# Interface edits in a minibinder against chemotaxis protein CheX

A phenylalanine on a β-strand of the bacterial chemotaxis protein CheX offered an aromatic surface amid the largely aliphatic side chains of the site examined here. Variants of a 64-residue minibinder against this site were each compared with the incumbent, the best design up to that point. All structures and effects on binding described here were computed, and none was measured experimentally.

Target sequence: MELSNTSTLDFTKLFARATRDVIQDTTGQQIEVSKSAMSISGIQMIGEIGTFVSFKGDYSGIMVLNFEGAAALEIVVNSLIKMGLPEEDTPKHHSSDEVIGSMGELANQVVGRCRSLVEEKFDLSASAHIPSVVPIGVPIALTMATRNPAQLECVRVSFSTEKRNRFYMELALEPMLLSPLNV

Starting binder: MSNAEAFRIASENPAMRLFMELFIAGLPGIDITVERTDEGLLVANVQDRKYGSSMRVRELPRRR

The predicted pose of the binder on its target:
């Protein structure tokens, strides 16, 4: 499936930048981003911890962050150390409540940065709910069909931490709601 | 099977539950079905009766 227009790619670049920058800012570490986005047929939750948010407004869609457990733990531990927590007091397992809570804080910061970049560049605004965080037990795939079928464009961007742990951003946008980009 | 029973079964997978909750929020009428594949993996389908939208969420086998 081909990406339908440049607006999806433009949003993907901003959202991937926001994700990298927020994580780099909060952890002090380098995050590598894949050179290209991959078109996907639907949202998948395939890591061990997922965050998820929907947007509604001048643009509408879903953003998912999928983390390997080791990536989530690395990110949370490094962020806590940067804030001044002694290393011996940091969580030891990605399944802990502190990792889940910290991932929620991180996802909220990413969402805020995404919305700010979109508003700055495109003068578009959308509301978003507080991101949901879920431990991913058995991976899932999501397929949606709407009254306007085949209009939900899905992409994935891959990221690597300094320790080479992986996480992914998946973005699904409805092109018919992107007025300035539906030219 | 009732919608409540189907939703309870689907909720064994927390990610599946969250996506189902998002999809059904605010919809006036929905039908939920859930089944298991021969491998024991959940497949949930949510159908919106009024607008014809649907969502399918299926568990994937783990790669090993």
């Amino acid at each position: 499936m081909e990406l339908s227009n440049t607006s999806t790619l433009d949003f993907t670049k901003l959202f991937a930048r926001a994700t990298r920058d927020v994580i780099q800012d909060t952890t002090g570490q380098q995050i590598e981003v894949s050179k290209s986005a991959m078109s996907i047929s639907g949202i998948q939750m395939i890591g061990e911890i997922g965050t998820f948010v929907s947007f509604k407004g001048d643009y509408s869609g879903i953003m998912v962050l999928n983390f390997e457990g080791a990536a989530a733990l690395e990110i949370v531990v490094n962020s806590l150390i940067k804030m001044g927590l002694p290393e011996e007091d940091t969580p030891k397992h990605h399944s802990s409540d502190e990792v889940i809570g910290s991932m929620g804080e991180l996802a909220n910061q990413v969402v805020g940065r995404c919305r700010s970049l979109v508003e700055e560049k495109f003068d578009l605004s959308a509301s978003a709910h507080i991101p949901s965080v879920v431990p991913i037990g058995v991976p899932i795939a999501l397929t949606m069909a709407t009254r306007n079928p085949a209009q939900l464009e899905c992409v994935r961007v891959s990221f690597s931490t300094e320790k080479r742990n992986r996480f992914y951003m998946e973005l699904a946008l409805e092109p018919m709601l992107l007025s300035p980009l539906n030219v | 099977m009732s919608n409540a029973e189907a939703f309870r079964i689907a909720s064994e997978n927390p990610a599946m539950r969250l996506f189902m909750e998002l999809f059904i929020a605010g919809l006036p009428g929905i039908d939920i079905t859930v089944e298991r594949t021969d491998e024991g993996l959940l497949v949930a389908n949510v159908q919106d009766r009024k607008y014809g939208s649907s969502m399918r969420v299926r568990e994937l086998p783990r790669r090993r």

In the starting model, binder helix 2 laid L18, F19 and L22 against CheX F52. Binder strand 3 and the following loop paired through backbone hydrogen bonds with CheX P139, A141, T143 and A145. Below, target residues are introduced by "CheX"; all others belong to the binder.

(1) N13L reduced predicted binding. In a loop before helix 2, N13 had formed a hydrogen bond to the backbone of CheX V138. Leucine is similar in size but lacks the amide needed for that bond, a plausible cause of the loss, although the variant could not be placed reliably on the target.

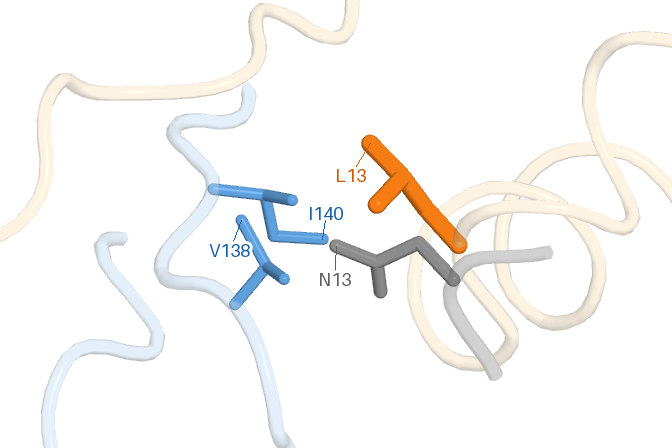
N13L beside CheX V138 and I140, with the old side chain gray, the new one orange and target residues blue. These views use one predicted model apiece and draw its polar contacts as dashes; the discussion ignores those that don't recur across predictions.

(2) With E59N+L60E, the modelled interaction became much weaker. E59, in strand 3, had rested against CheX V138, while the loop residue L60 had covered CheX P139, I140 and A141 and made a backbone hydrogen bond to the proline. No dependable pose emerged. A carboxylate probably suited that nonpolar patch poorly, but either edit could have been responsible.

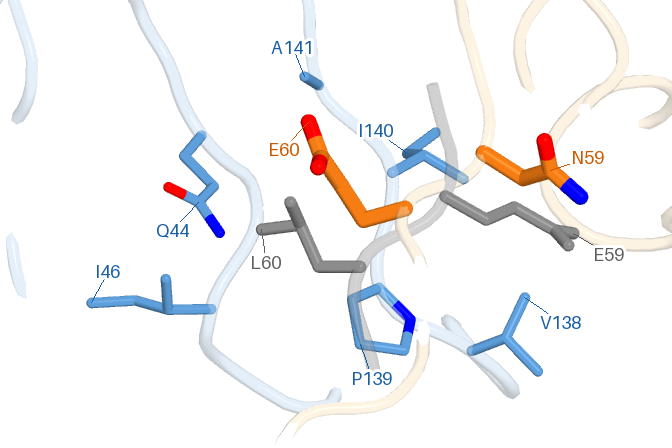
E59N+L60E near CheX V138, P139, I140 and A141.

(3) S53T was expected to hurt binding. The strand 3 serine had only grazed CheX A145, T146 and R147, and threonine kept faint contact with the first two alone. Its extra methyl group may have been awkward here, though so small a change in contacts explained little.

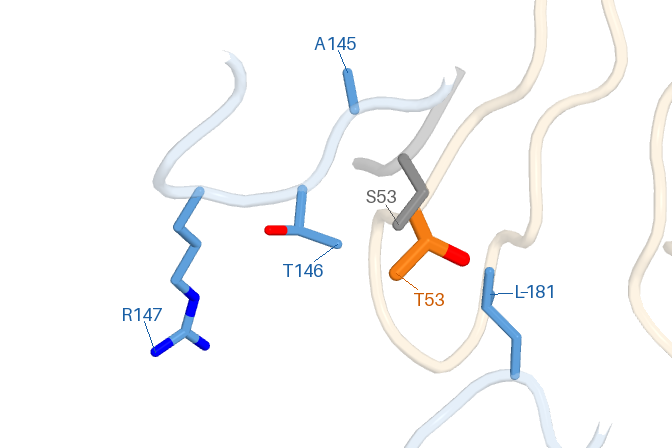
S53T with CheX A145, T146 and R147.

(4) Predicted binding fell sharply with N13T+L22M. The edits replaced both the amide bonded to the backbone of CheX V138 and the helix 2 leucine lying on CheX F52, S54 and I62. The variant's placement was uncertain. Losing N13 may have contributed, as in variant 1, but the effect of the longer, more flexible methionine could not be separated.

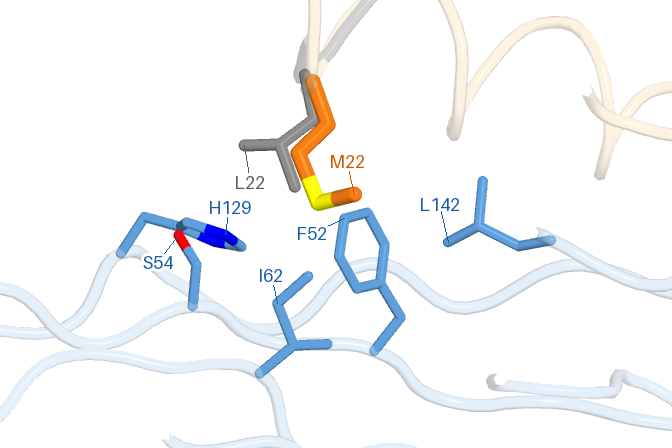
L22M near CheX F52, S54 and I62, with the variant superimposed on the earlier design's pose.

(5) S53D+M55L improved predicted binding, and this variant replaced the starting design as the incumbent. Where serine had made only glancing contact, D53 lay against CheX T146 and hydrogen-bonded to the backbone of CheX R147. Further along strand 3, L55 retained the methionine's nonpolar contacts with CheX L142 and M144. The gain could have come from the new bond, the less flexible leucine or both.

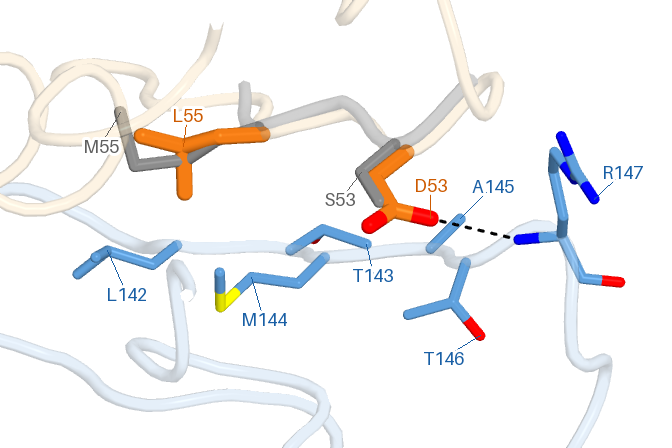
S53D+M55L alongside CheX L142, M144, T146 and R147.

(6) R58T left predicted binding essentially unchanged and was not retained. Threonine gave up the arginine's packing against CheX A141 but preserved the backbone hydrogen bond to it. This strand 3 position therefore seemed to contribute mainly through its main chain, a role that the strand-favoring threonine could also fill.

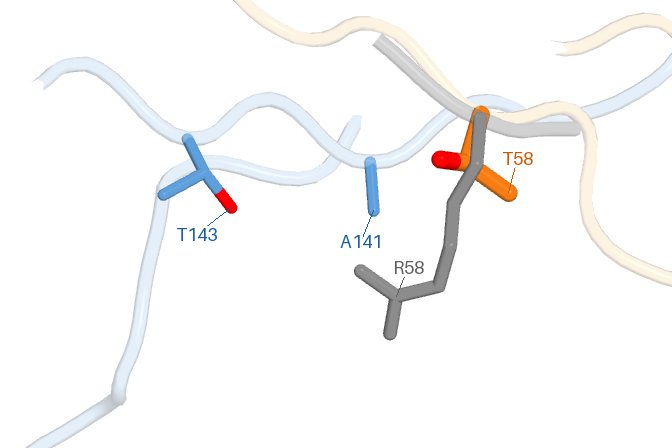
R58T opposite CheX A141 and T143.

(7) F19Y made the modelled interaction far weaker. From helix 2, F19 had reached into a hydrophobic cluster of CheX M45, F52, I140 and L142. The tyrosine variant gave no trustworthy pose. Its added hydroxyl may have crowded the cluster or been buried without a hydrogen-bonding partner.

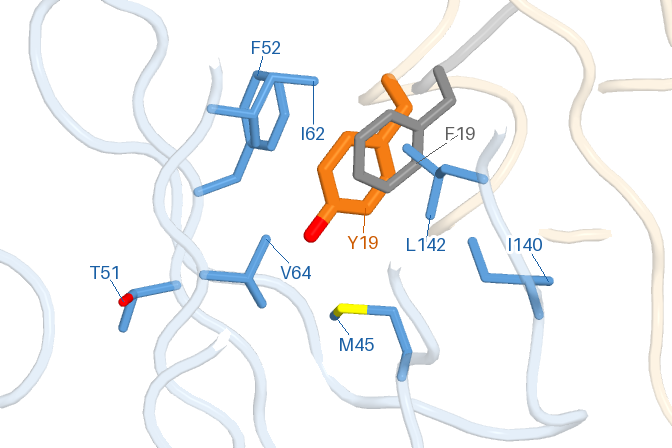
F19Y among CheX M45, F52, I140 and L142.

(8) D53W was expected to hurt binding severely. The aspartate's packing against CheX T146 and its bond to the backbone of CheX R147 gave way to an indole that merely brushed CheX A145 and T146. A new contact between F23 and CheX I62 did not compensate. This part of the target apparently offered no pocket for a bulky ring.

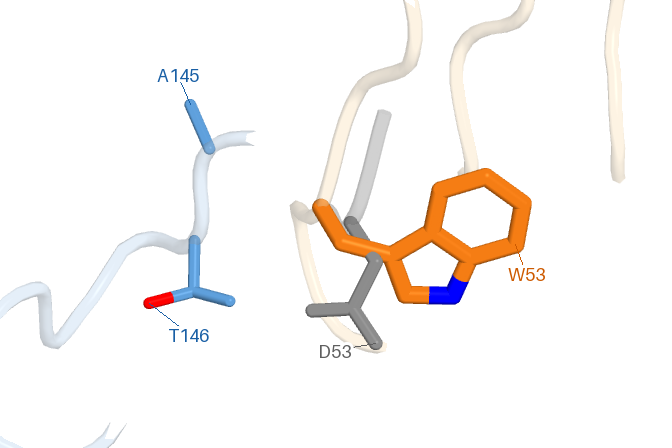
D53W near CheX A145 and T146, with the old binder superimposed on the new pose.

(9) The modelled interaction grew stronger with F19V+D53A, and both edits were carried forward. V19 still met CheX F52 and L142 but no longer reached CheX M45 or I140. A53 lost the bond to CheX R147 and only skimmed CheX A145 and T146. These diminished contacts did not explain the gain. The smaller valine may have let helix 2 sit more comfortably, but neither edit was tested alone.

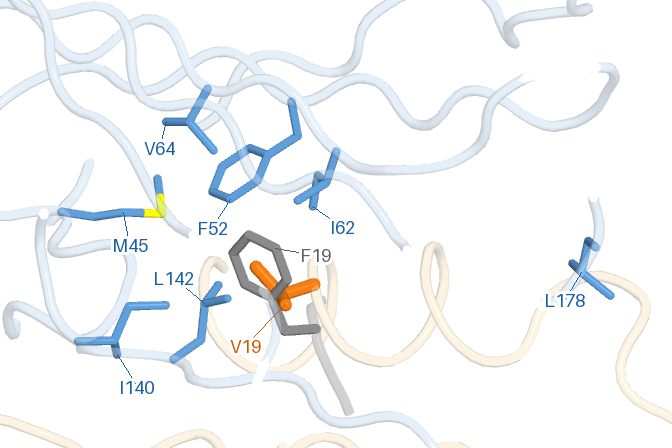
F19V with CheX M45, F52, I140 and L142.

(10) L55T+L60M greatly reduced predicted binding. T55 kept contact with CheX M144 but lost CheX L142, which V57 now touched. M60 preserved the backbone bond to CheX P139 and the packing on that residue and CheX A141, but lost CheX I140. Each edit thus thinned the hydrophobic cover along the paired strands, a likely cost that could not be apportioned between them.

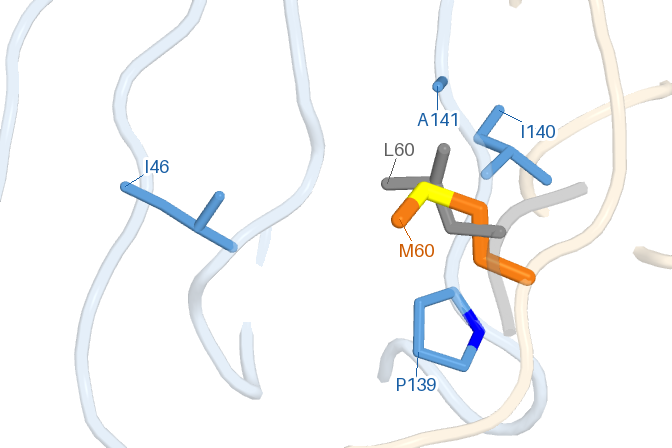
L60M beside CheX P139, I140 and A141.

(11) K50Y+L55S weakened the modelled interaction. Neither lysine nor tyrosine at loop position 50 engaged the target consistently. S55 exchanged the leucine's contacts with CheX L142 and M144 for a hydrogen bond to the backbone of CheX A145, while F23 picked up CheX L142. The contacts pointed to position 55 as the likelier cause, suggesting that a small polar group was a poor substitute for nonpolar bulk there.

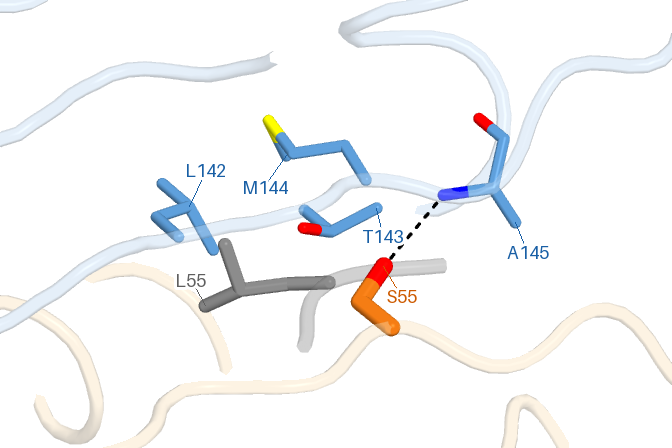
L55S near CheX L142, M144 and A145.

(12) A25Y+R63H made no appreciable difference to predicted binding, so the incumbent stood. Loop position 25 had no persistent target contact before or after. Near the C-terminus, H63 lost the arginine's salt bridge with CheX E48 and its hydrogen bond to the backbone of CheX I46, while elsewhere A15 gained contact with CheX M45. Polar contacts from a presumably mobile, solvated tail may have been worth little.

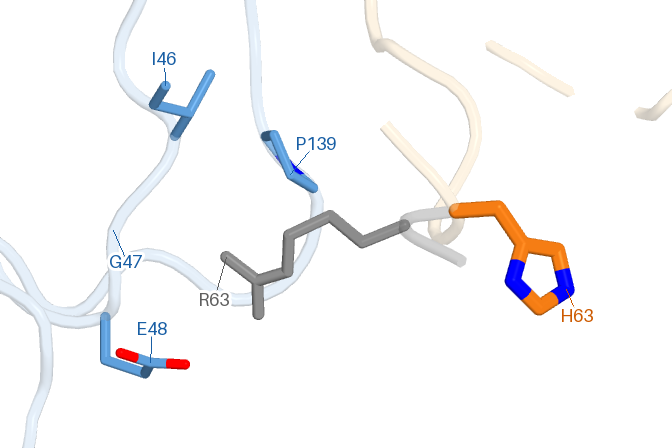
R63H with CheX I46, G47 and E48.

(13) Predicted binding was much reduced by E59T. Both glutamate and threonine lay against CheX V138, so the contacts did not account for the loss. The longer reach or negative charge of glutamate may have mattered at the end of strand 3. The result also suggested that replacing E59 could have contributed to the decline in variant 2.

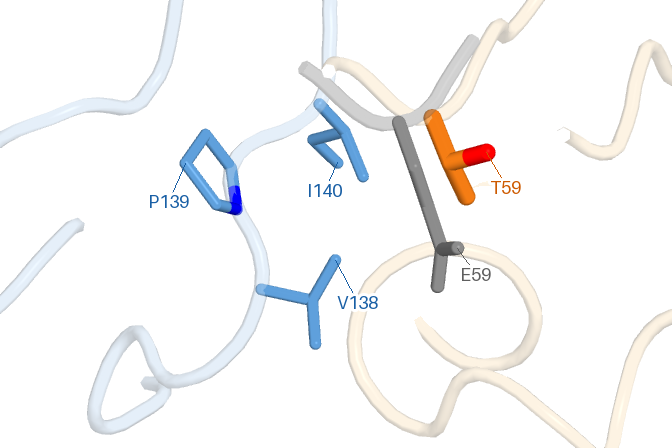
E59T beside CheX V138, P139 and I140.

(14) L22N strengthened the modelled interaction and entered the incumbent. By this stage, L22 had been resting on CheX F52 alone. Asparagine kept that contact and added hydrogen bonds to CheX S132 and to the backbone of CheX F52, S54 and I130. Its amide, both donor and acceptor, probably satisfied polar groups beside the ring that leucine could not. Nearby, A25 gained packing and a backbone hydrogen bond with CheX H129, and L27 met CheX K56. The improvement came despite lost contacts of L18 with CheX S132, L55 with CheX L142 and R58 with CheX A141.

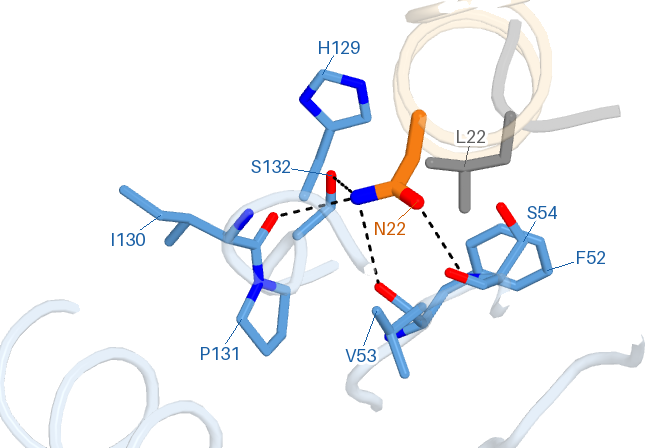
L22N among CheX F52, S54, I130 and S132.

(15) A15M+E59L was expected to hurt binding substantially. A15, in helix 2, had lightly touched CheX V134, P135 and I140, and E59 had lain against CheX V138. The variant could not be positioned with confidence. Methionine may have been too large for the space, but given variant 13, removing the glutamate might have sufficed.

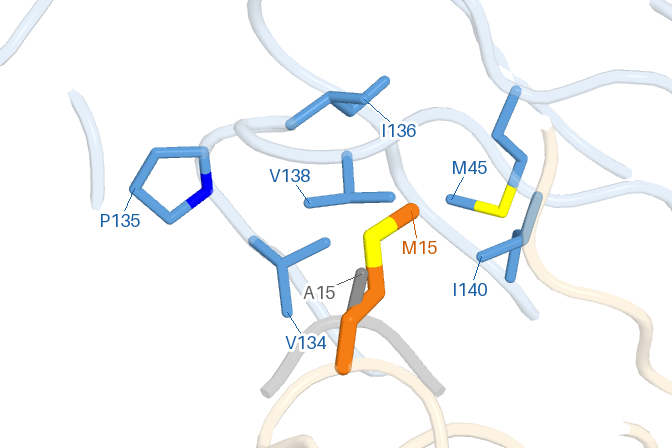
A15M near CheX V134, P135 and I140.

(16) F23I+Y51W gave a much weaker modelled interaction. In helix 2, I23 still touched CheX F52 but lacked the backbone hydrogen bond that F23 had made to CheX K56. Loop residue 51 went from grazing CheX R147 to lying against CheX P180. The binder shifted, bringing A15 and M16 onto CheX I140 and L18 onto CheX S132, while N22 lost its bonds to the backbone of CheX F52, S54 and I130. Disruption of that network probably outweighed the new packing, whichever edit caused the shift.

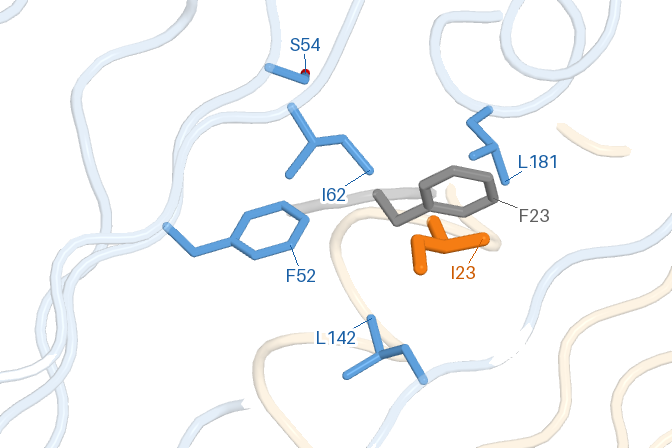
F23I with CheX F52, S54, I62 and L142.

The best design overall was variant 14, which differed from the start by F19V+L22N+S53A+M55L. Its predicted binding was far stronger than that of the starting binder, and its interface was modelled with confidence.

Final binder: MSNAEAFRIASENPAMRLVMENFIAGLPGIDITVERTDEGLLVANVQDRKYGASLRVRELPRRR

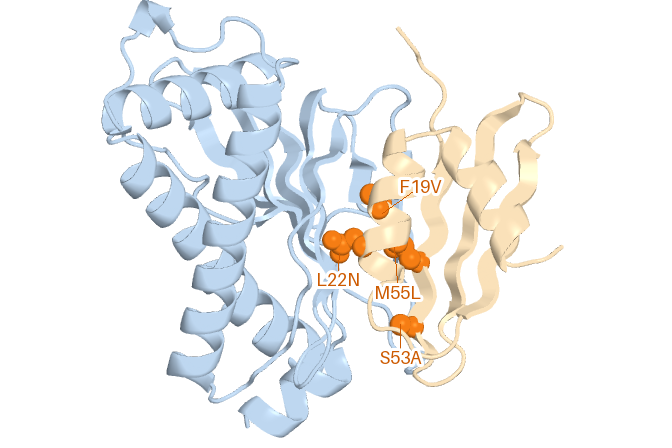
The whole final complex, with CheX pale blue, the binder pale orange and side chains that differ from the start as orange spheres.

Taken together, the predictions favored a binder that paired a strand with CheX P139 to A145 and set a helix over CheX F52. The pairing ran through the backbones of S54, R56, R58 and L60, with some freedom of side chain at position 58. Nonpolar L55, V57 and L60 covered the adjacent hydrophobic surface, and glutamate was preferred at position 59, against CheX V138. On the helix, the favored arrangement combined hydrophobic L18, V19 and F23 with a short amide at position 22 that could bond to the target backbone. A25 and L27 extended the interface to CheX H129 and K56.

The predictions disfavored tyrosine at position 19, threonine or tryptophan at 53, threonine at 59 and, in the starting design, leucine in place of N13. Paired edits argued less directly against small polar residues at 55, against replacing L60, and against changes that moved N22 away from its hydrogen-bonding partners.